The starting design was a nanobody of 119 residues, and it had no well-defined predicted position on its target, a DUF1801 domain-containing protein from an Anaerolineales bacterium. All structures and effects on binding described here were computed rather than measured.

Target sequence: MIKKTKLTGTQEVELYIEETDHPLKNEIIALRKIILALDSDITEHIKWNAPSFCVNGEDRFTFKLNSPQAVDIVFHRGAKVKVMPEGRLIEDPNGLLKWATNDRAVATFTNMNAIQNNEFILTELIKEWKKVTA

Starting binder sequence: EVQLVESGGGLVQPGGSLRLSCAASGFIFRFSDMSWVRQAPGKGLEWVSYIEFRGGDTNYADSVKGRFTISRDNSKNTLYLQMNSLRAEDTASYYCAREGFLRPGYDVWGQGTLVTVSS

Predicted structure:
């Protein structure tokens, strides 16, 4: 019986990270730690073939790892259709986010220095996104 | 490189069966949700079936429910479609597709395999 138990969300992410050969694997690990360290009620699992992070059980931050040259963090409101807000959900005064819609934006990191240099800004954006999408 | 390669299509009589296979490479298949989509000659794309990456959650279009079974073998990186009680209207090119991020639709497609149901 292979299904002795279902994997937890964290176990899924750990296996994903173990198996990935993404050239920016260390950056993926660093960004995962930053997101999880923000709040003990942030949970994780695999969704859309990547690590995804949930607030109150809903996906809000998801890695997009299609490019071997970048780790993208997609800020979003999950898979359920919602009324589009009239303006962007948060302020981004440092311009770290590229906005696809008023409720969907992407932070892109190409190396560890970029993460280190922007860790405070990223942390503040994640806190605000979590607050406004609660 | 990310690839999906379908096989198993062919000519079959009405009432017959076929099993389609889709070999995946270049990504972690066991963590990807997958679908079968078909296109009849001269028609648009029609979603056929979906399987969640853990294998427990499946869904089917009404037109194939009860006749088709989607499955996967994650140890072989392979998606399957068992097609029973085939009808002329099942004639189509069948594509396996990886579910895309957040958008409706698919971000990786195979080349398709043709199924012809004819006397």
């Amino acid at each position: 019986m292979i299904k002795k138990t279902k994997l937890t969300g964290t176990q899924e992410v750990e296996l994903y990270i173990e198996e990935t050969d993404h050239p920016l694997k260390n950056e993926i690990i660093a960004l995962r730690k930053i997101i999880l360290a923000l709040d003990s009620d942030i949970t994780e699992h695999i969704k859309w073939n990547a690590p995804s992070f949930c607030v109150n059980g809903e996906d809000r931050f998801t890695f997009k790892l299609n490019s071997p040259q970048a780790v993208d963090i997609v800020f979003h409101r999950g898979a359920k259709v919602k009324v589009m807000p009239e303006g962007r959900l948060i302020e981004d005064p440092n311009g770290l986010l590229k906005w696809a819609t008023n409720d969907r934006a992407v932070a892109t990191f190409t190396n560890m220095n970029a993460i280190q240099n922007n860790e405070f800004i990223l942390t503040e954006l994640i806190k605000e996104w979590k607050k406004v999408t609660a | 490189e990310v690839q999906l390669v379908e096989s198993g299509g062919g000519l079959v009589q009405p009432g017959g069966s076929l099993r389609l296979s889709c070999a995946a490479s270049g990504f972690i298949f066991r963590f990807s949700d997958m679908s079968w989509v078909r296109q009849a000659p001269g028609k648009g794309l029609e979603w056929v079936s979906y399987i969640e990456f853990r294998g427990g959650d499946t869904n089917y279009a009404d037109s194939v429910k009860g006749r088709f079974t989607i499955s996967r073998d994650n140890s072989k990186n392979t998606l399957y479609l068992q097609m029973n009680s085939l009808r002329a209207e099942d004639t189509a090119s069948y594509y396996c597709a990886r579910e895309g991020f957040l958008r409706p639709g698919y971000d990786v497609w195979g080349q398709g395999t043709l199924v012809t149901v004819s006397s």

Residues were numbered sequentially along each chain, without an antibody numbering scheme. Every swap fell in one of the binder's three recognition loops, CDR1, CDR2 and CDR3, and each mutant was made from, and compared with, the best design so far.

The first mutant combined Gly55Asp in CDR2 with Phe101Gly in CDR3, and predicted affinity increased greatly over the start. The binder now settled into a definite pose. Its Asp55 formed a salt bridge with target Lys6, using a carboxylate where glycine had offered no side chain, and its Gly101 made a backbone hydrogen bond to target Arg104. This mutant alone could not show which swap deserved the credit. Both were carried forward.

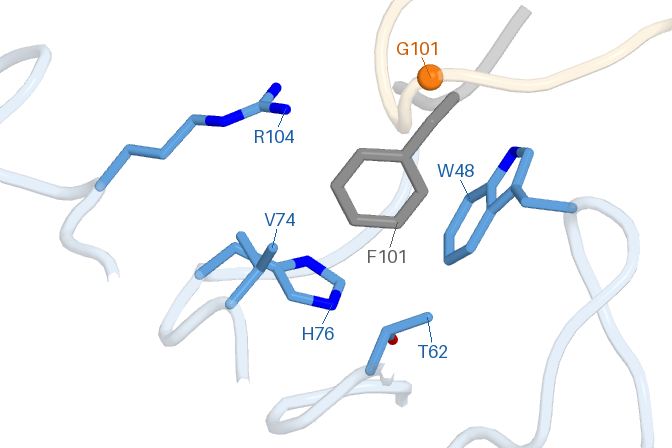
The Phe101Gly swap beside target Trp48, Thr62, Val74, His76 and Arg104, with the old side chain in gray, the new residue in orange and the target's residues in blue. Here and below, any dashes link polar atoms that lie close in one sampled model; the description keeps to bonds found in a majority of the models.

The next mutant paired Arg98Ile with Gly100Pro, both in CDR3. In short, the prediction was far worse. Binder Arg98 had lain against target Asn49 and hydrogen-bonded to it, while binder Gly100 had grazed target Trp48. After the swaps, the binder could no longer be placed reliably. Isoleucine has no side-chain hydrogen bond donor, and proline restricts a backbone that glycine leaves flexible, so either might have disturbed the loop. Neither was kept.

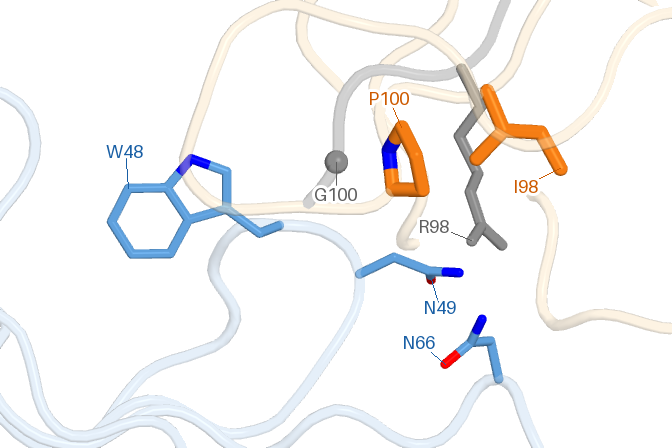
Arg98Ile and Gly100Pro, shown with target Trp48, Asn49 and Asn66.

In CDR1, the mutant carrying Ile28Leu and Ser32Glu was predicted to be strongly affinity-lowering. Binder Ile28 had rested on target Tyr16, Glu19 and Thr20, at the end of a helix, and both its backbone and binder Ser32 had hydrogen-bonded to target Asn49. The mutant had no dependable pose. Leucine branches at a different carbon from isoleucine, and glutamate is longer than serine and charged, so either could have spoiled a close fit. The pair was discarded.

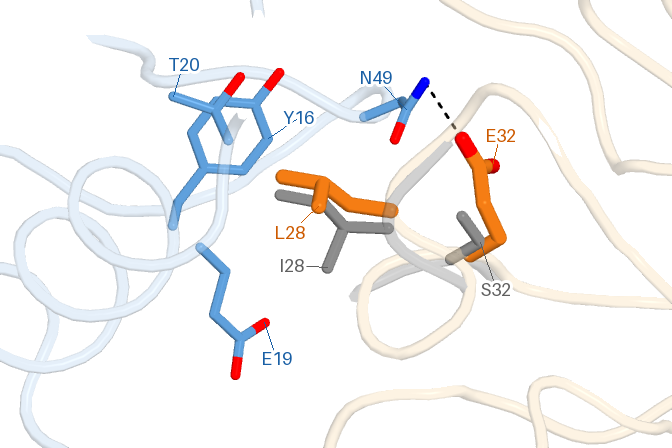
Ile28Leu and Ser32Glu, shown with target Tyr16, Glu19, Thr20 and Asn49.

When Arg98Ile was put into the binder by itself, predicted affinity fell. The hydrogen bond and packing that arginine had provided at target Asn49 dwindled to a glancing contact, probably because isoleucine was too short and nonpolar to replace them. The swap was dropped. Its cost was smaller than that of the earlier double mutant, which suggested that Gly100Pro had added damage of its own.

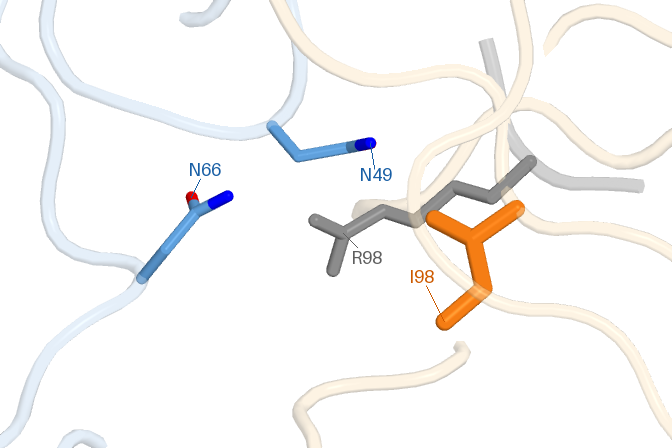
Arg98Ile, shown with target Asn49 and Asn66.

Following Gly101Phe, which restored the starting residue in CDR3, computed affinity increased. In place of glycine's backbone hydrogen bond to target Arg104, the phenyl ring packed against target Trp48, Thr62 and Val74, and covering this largely nonpolar patch was the likely benefit. Binder Leu102 gave up target Thr62 and Val74 and met target Gly78 instead. Binder Arg30 also gained contact with target Leu15, and binder Glu99 gained a backbone hydrogen bond to target Asn49.

This became the best design so far. Because it differed from the start only by Gly55Asp, it also resolved the first mutant: the aspartate had supplied the predicted gain, and removing the phenylalanine had held it back.

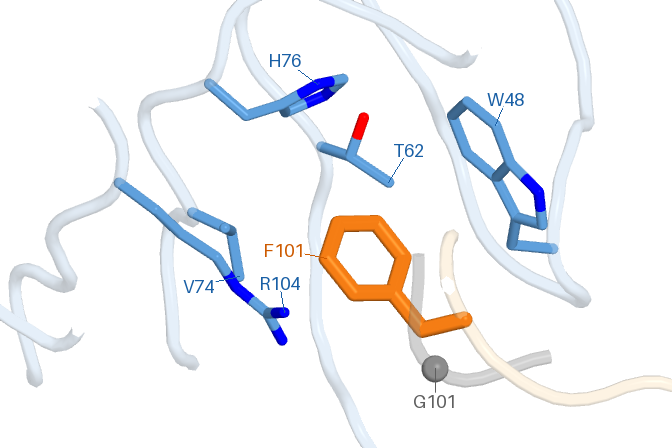
Gly101Phe, shown with target Trp48, Thr62, Val74, His76 and Arg104.

The prediction for Arg30Tyr in CDR1 was, in a word, worse. Binder Arg30 had done two jobs, lying against target Leu15 and forming a salt bridge with target Glu19 on the same helix. Tyrosine only brushed target Leu7 and Leu15. Its rigid ring apparently could not present a polar group to the glutamate as a flexible side chain could, and arginine was retained.

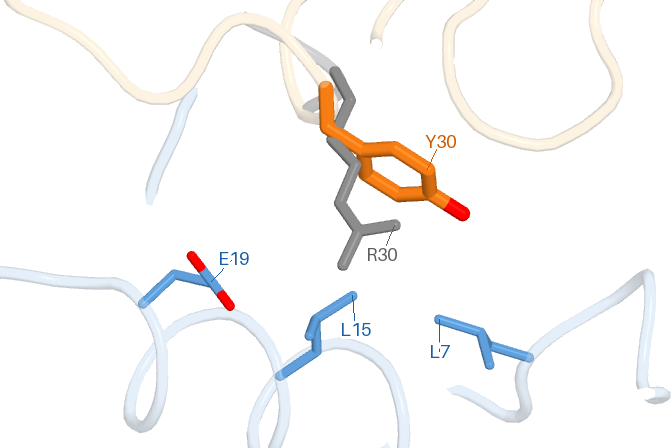
Arg30Tyr, shown with target Leu7, Leu15 and Glu19.

A mutant joining Ile28Gln in CDR1 to Arg98His in CDR3 was modelled as affinity-lowering. Binder Gln28 still lay against target Tyr16 and Glu19 and added a hydrogen bond to the backbone of that tyrosine, but it lost target Thr20. Binder His98 found no lasting partner, whereas arginine had leaned on target Asn49. Three other hydrogen bonds disappeared: those from binder Ser32 and the Glu99 backbone to target Asn49, and that from binder Arg54 to target His45. The new bond seemed a poor trade for these losses, although the blame could not be divided between the swaps. Both were set aside.

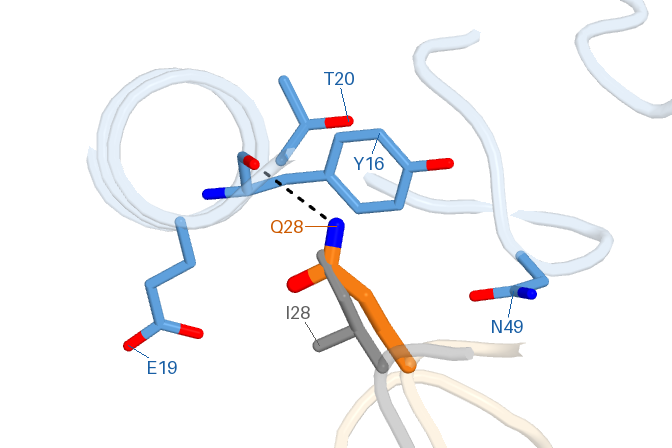
Ile28Gln, shown with target Tyr16, Glu19, Thr20 and Asn49.

When Phe31Tyr was introduced into CDR1, expected affinity fell sharply. Binder Phe31 had nestled among Glu12, Leu15 and Tyr16 of the target helix and Ile46 of a target strand. With tyrosine there, no reliable pose remained. The two residues differ by only a hydroxyl group, so the site probably lacked either the room or a hydrogen bond partner for it. Phenylalanine stayed.

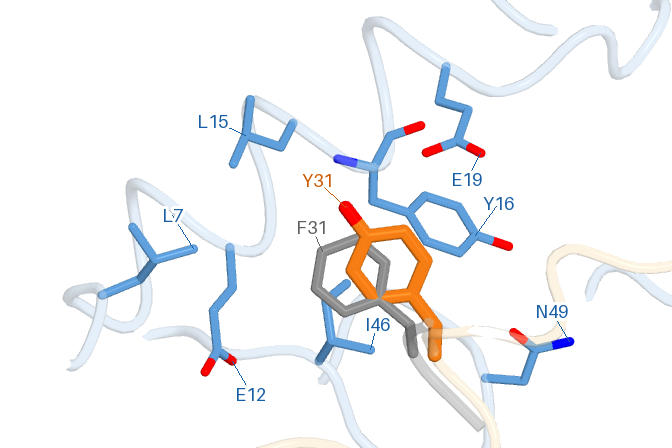
Phe31Tyr, shown with target residues including Glu12, Leu15, Tyr16 and Ile46.

After Arg30Leu, predicted affinity decreased greatly relative to the best design so far. Leucine could not keep the salt bridge to target Glu19 and, though hydrophobic, made only marginal contact with target Leu15. A new contact between binder Arg54 and target Lys6 evidently did not compensate. As with tyrosine, leaving the glutamate without its polar partner was a plausible cause, and the swap was rejected.

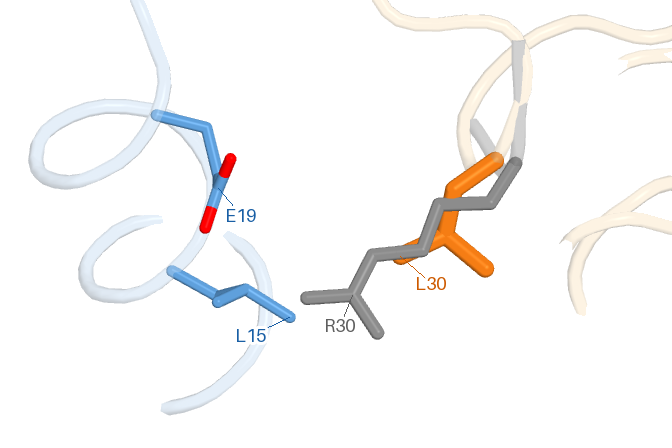
Arg30Leu, shown with target Leu15 and Glu19.

For Arg54Ile in CDR2, the computed verdict was much worse. Binder Arg54 had linked two parts of the target, forming a salt bridge with Glu12 on the helix and hydrogen bonds to His45 and the backbone of Ile46 on the strand. An isoleucine side chain can make none of these bonds, which probably explained why the mutant had no settled position on the target. It was not carried forward.

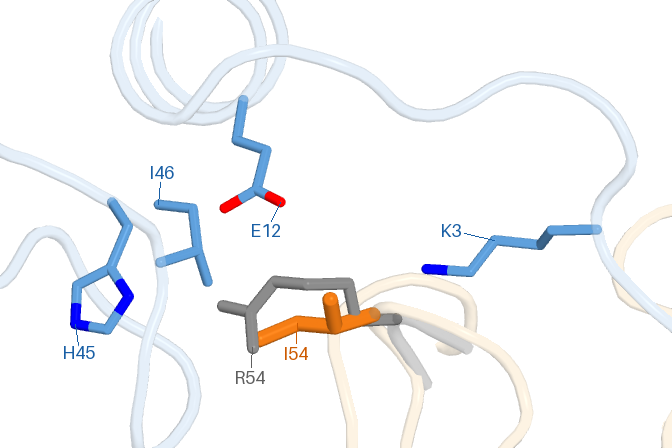
Arg54Ile, shown with target Lys3, Glu12, His45 and Ile46.

Mutant Phe31His was predicted to be severely affinity-lowering. The phenyl ring's packing against target Glu12, Leu15, Tyr16 and Ile46 again gave way to an uncertain pose. Histidine is aromatic, but it is smaller and more polar than phenylalanine. Taken with the tyrosine result, this suggested that the site needed a nonpolar ring of closely matched size, and binder Phe31 remained.

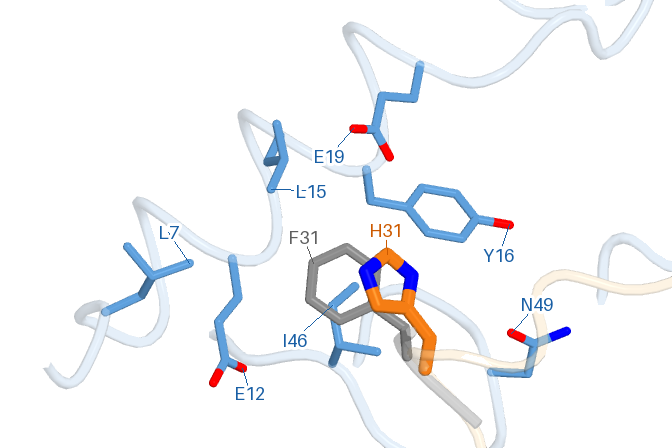
Phe31His, shown with target residues including Glu12, Leu15, Tyr16 and Ile46.

With Arg30Gly in the binder, modelled affinity fell. Removing the side chain removed its contacts with target Leu15 and Glu19, and over in CDR3, binder Leu102 lost touch with target Ala79. The result again pointed to the value of reaching the glutamate, though the contacts did not explain why glycine cost less than leucine. The swap was discarded.

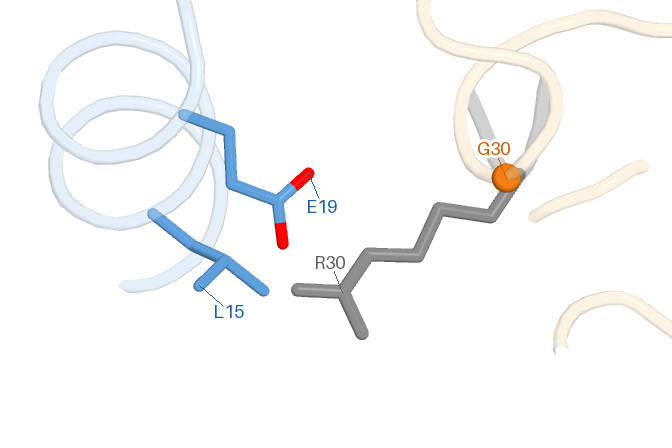
Arg30Gly, shown with target Leu15 and Glu19.

Following Ile28Arg, computed affinity decreased steeply. The new arginine kept contact with target Tyr16 and Glu19 and even formed a salt bridge with the latter, against which binder Arg30 now also packed. However, the contact with target Thr20 was gone. Binder Phe31 also lost target Glu12, and binder Arg98 and Glu99 both lost their hold on target Asn49. The long, charged side chain may have shifted the binder out of a fit that compact isoleucine allowed, at a cost greater than one salt bridge could repay. Isoleucine was retained.

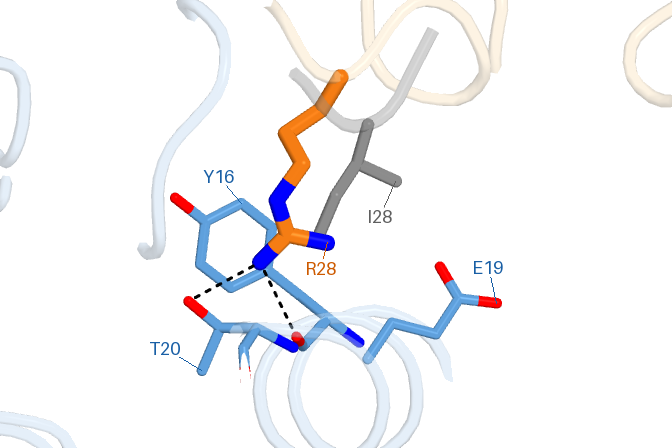
Ile28Arg, shown with target Tyr16, Glu19 and Thr20.

Put briefly, Phe53Val in CDR2 was predicted to be far worse. The ring of binder Phe53 had lain against target Glu12 and Ile46, two residues also touched by binder Phe31 and Arg54. With valine, the complex had no well-defined arrangement. The small branched side chain probably could not cover the same surface, and the best design so far was unchanged.

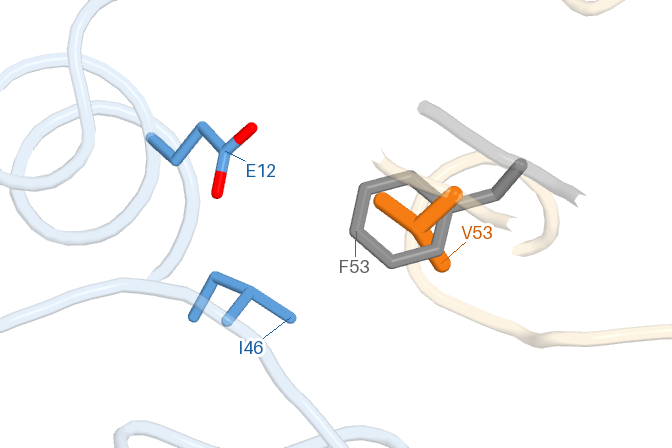
Phe53Val, shown with target Glu12 and Ile46.

When Pro104Asp was put into CDR3, predicted affinity rose greatly. Binder Pro104 had made no lasting contact, whereas the aspartate formed a salt bridge with the target's Arg104, which happened to share its number. Next door, binder Arg103 gained hydrogen bonds to the backbone of target Gly78 and Ala79 and packed against target Val81, while binder Leu102 released target His76 and Ala79. The gain may have come both from pairing the charges and from freeing the loop of proline's constraint. This mutant, carrying Gly55Asp and Pro104Asp, became the best design so far.

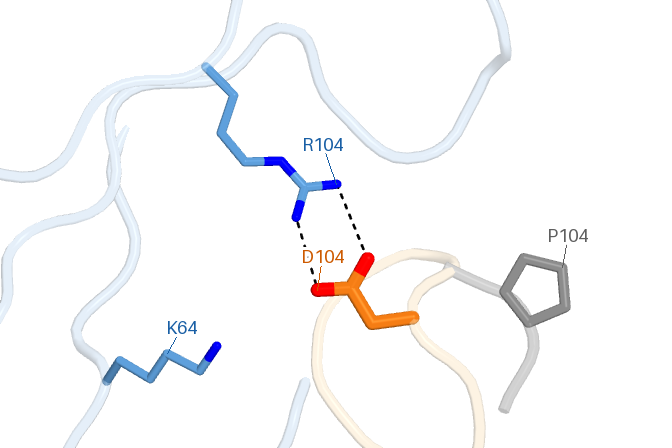
Pro104Asp, with the old binder laid onto the new pose, shown with target Lys64 and Arg104.

On that background, Arg30Gln left expected affinity about where it was. Glutamine gave up arginine's packing against target Leu15 and replaced the salt bridge to target Glu19 with a hydrogen bond. Tyrosine, leucine and glycine had all failed to engage that glutamate, so a polar contact seemed to matter more than a positive charge, with the caveat that those three had been tested before Pro104Asp. With no clear gain, arginine stayed.

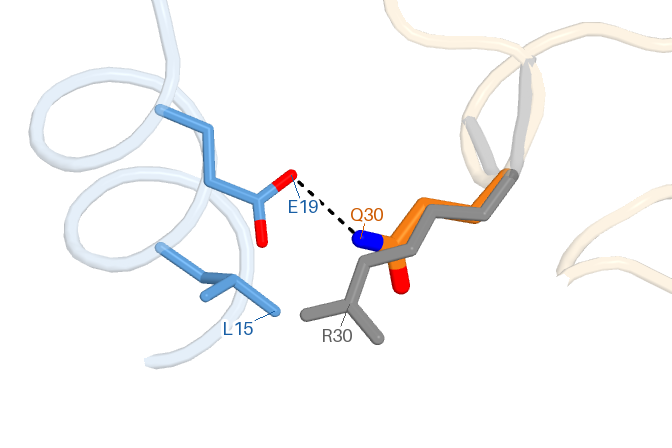
Arg30Gln, shown with target Leu15 and Glu19.

Following Phe53Trp, predicted affinity was essentially maintained. Tryptophan rested against target Glu12 and Ile46, just as phenylalanine had. Set beside the valine result, this suggested that the position needed a broad side chain but gained nothing from a still larger ring system. The swap was not adopted.

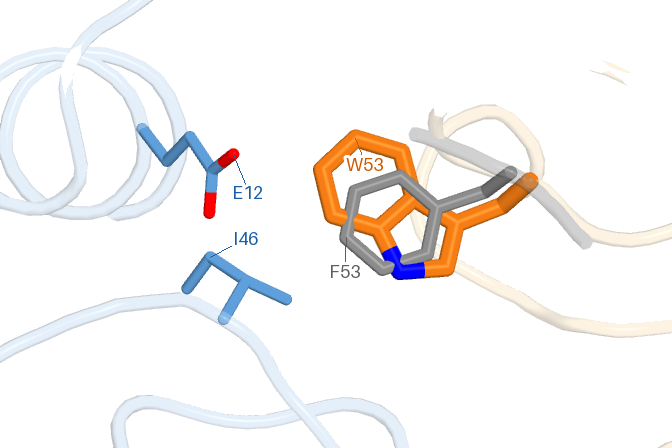
Phe53Trp, shown with target Glu12 and Ile46.

The best design overall was therefore the starting nanobody with Gly55Asp and Pro104Asp. It had a well-defined modelled interface and was predicted to bind far better than the start.

Final binder sequence: EVQLVESGGGLVQPGGSLRLSCAASGFIFRFSDMSWVRQAPGKGLEWVSYIEFRDGDTNYADSVKGRFTISRDNSKNTLYLQMNSLRAEDTASYYCAREGFLRDGYDVWGQGTLVTVSS

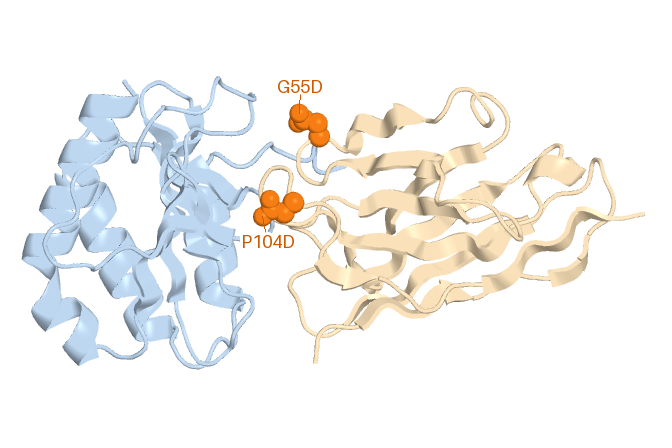
The whole final complex, with the target in pale blue, the binder in pale orange and the side chains changed by Gly55Asp and Pro104Asp as orange spheres.

Against this target, the predictions favored acidic side chains at binder positions 55 and 104, paired with target Lys6 and Arg104, added to a set of closely fitting nonpolar contacts. Those contacts came from a compact isoleucine at binder position 28 on the end of the target helix, phenylalanine at 31 between that helix and target Ile46, phenylalanine or tryptophan at 53, and phenylalanine at 101 over target Trp48, Thr62 and Val74. Among polar residues, they favored binder Arg54 for target Glu12, His45 and Ile46, binder Arg98 for target Asn49, and a flexible hydrogen bond donor, arginine or glutamine, at binder position 30 for target Glu19.

The predictions disfavored a polar ring at binder position 31, a small side chain at 53, glycine at 101, isoleucine in place of arginine at 54 or 98, and residues at 30 that left target Glu19 unengaged. Proline at binder position 100 and glutamate at 32 were also suspect, though each was tested only in a pair. New polar bonds from binder position 28 brought no predicted benefit when they came with the loss of existing contacts, particularly those around target Asn49.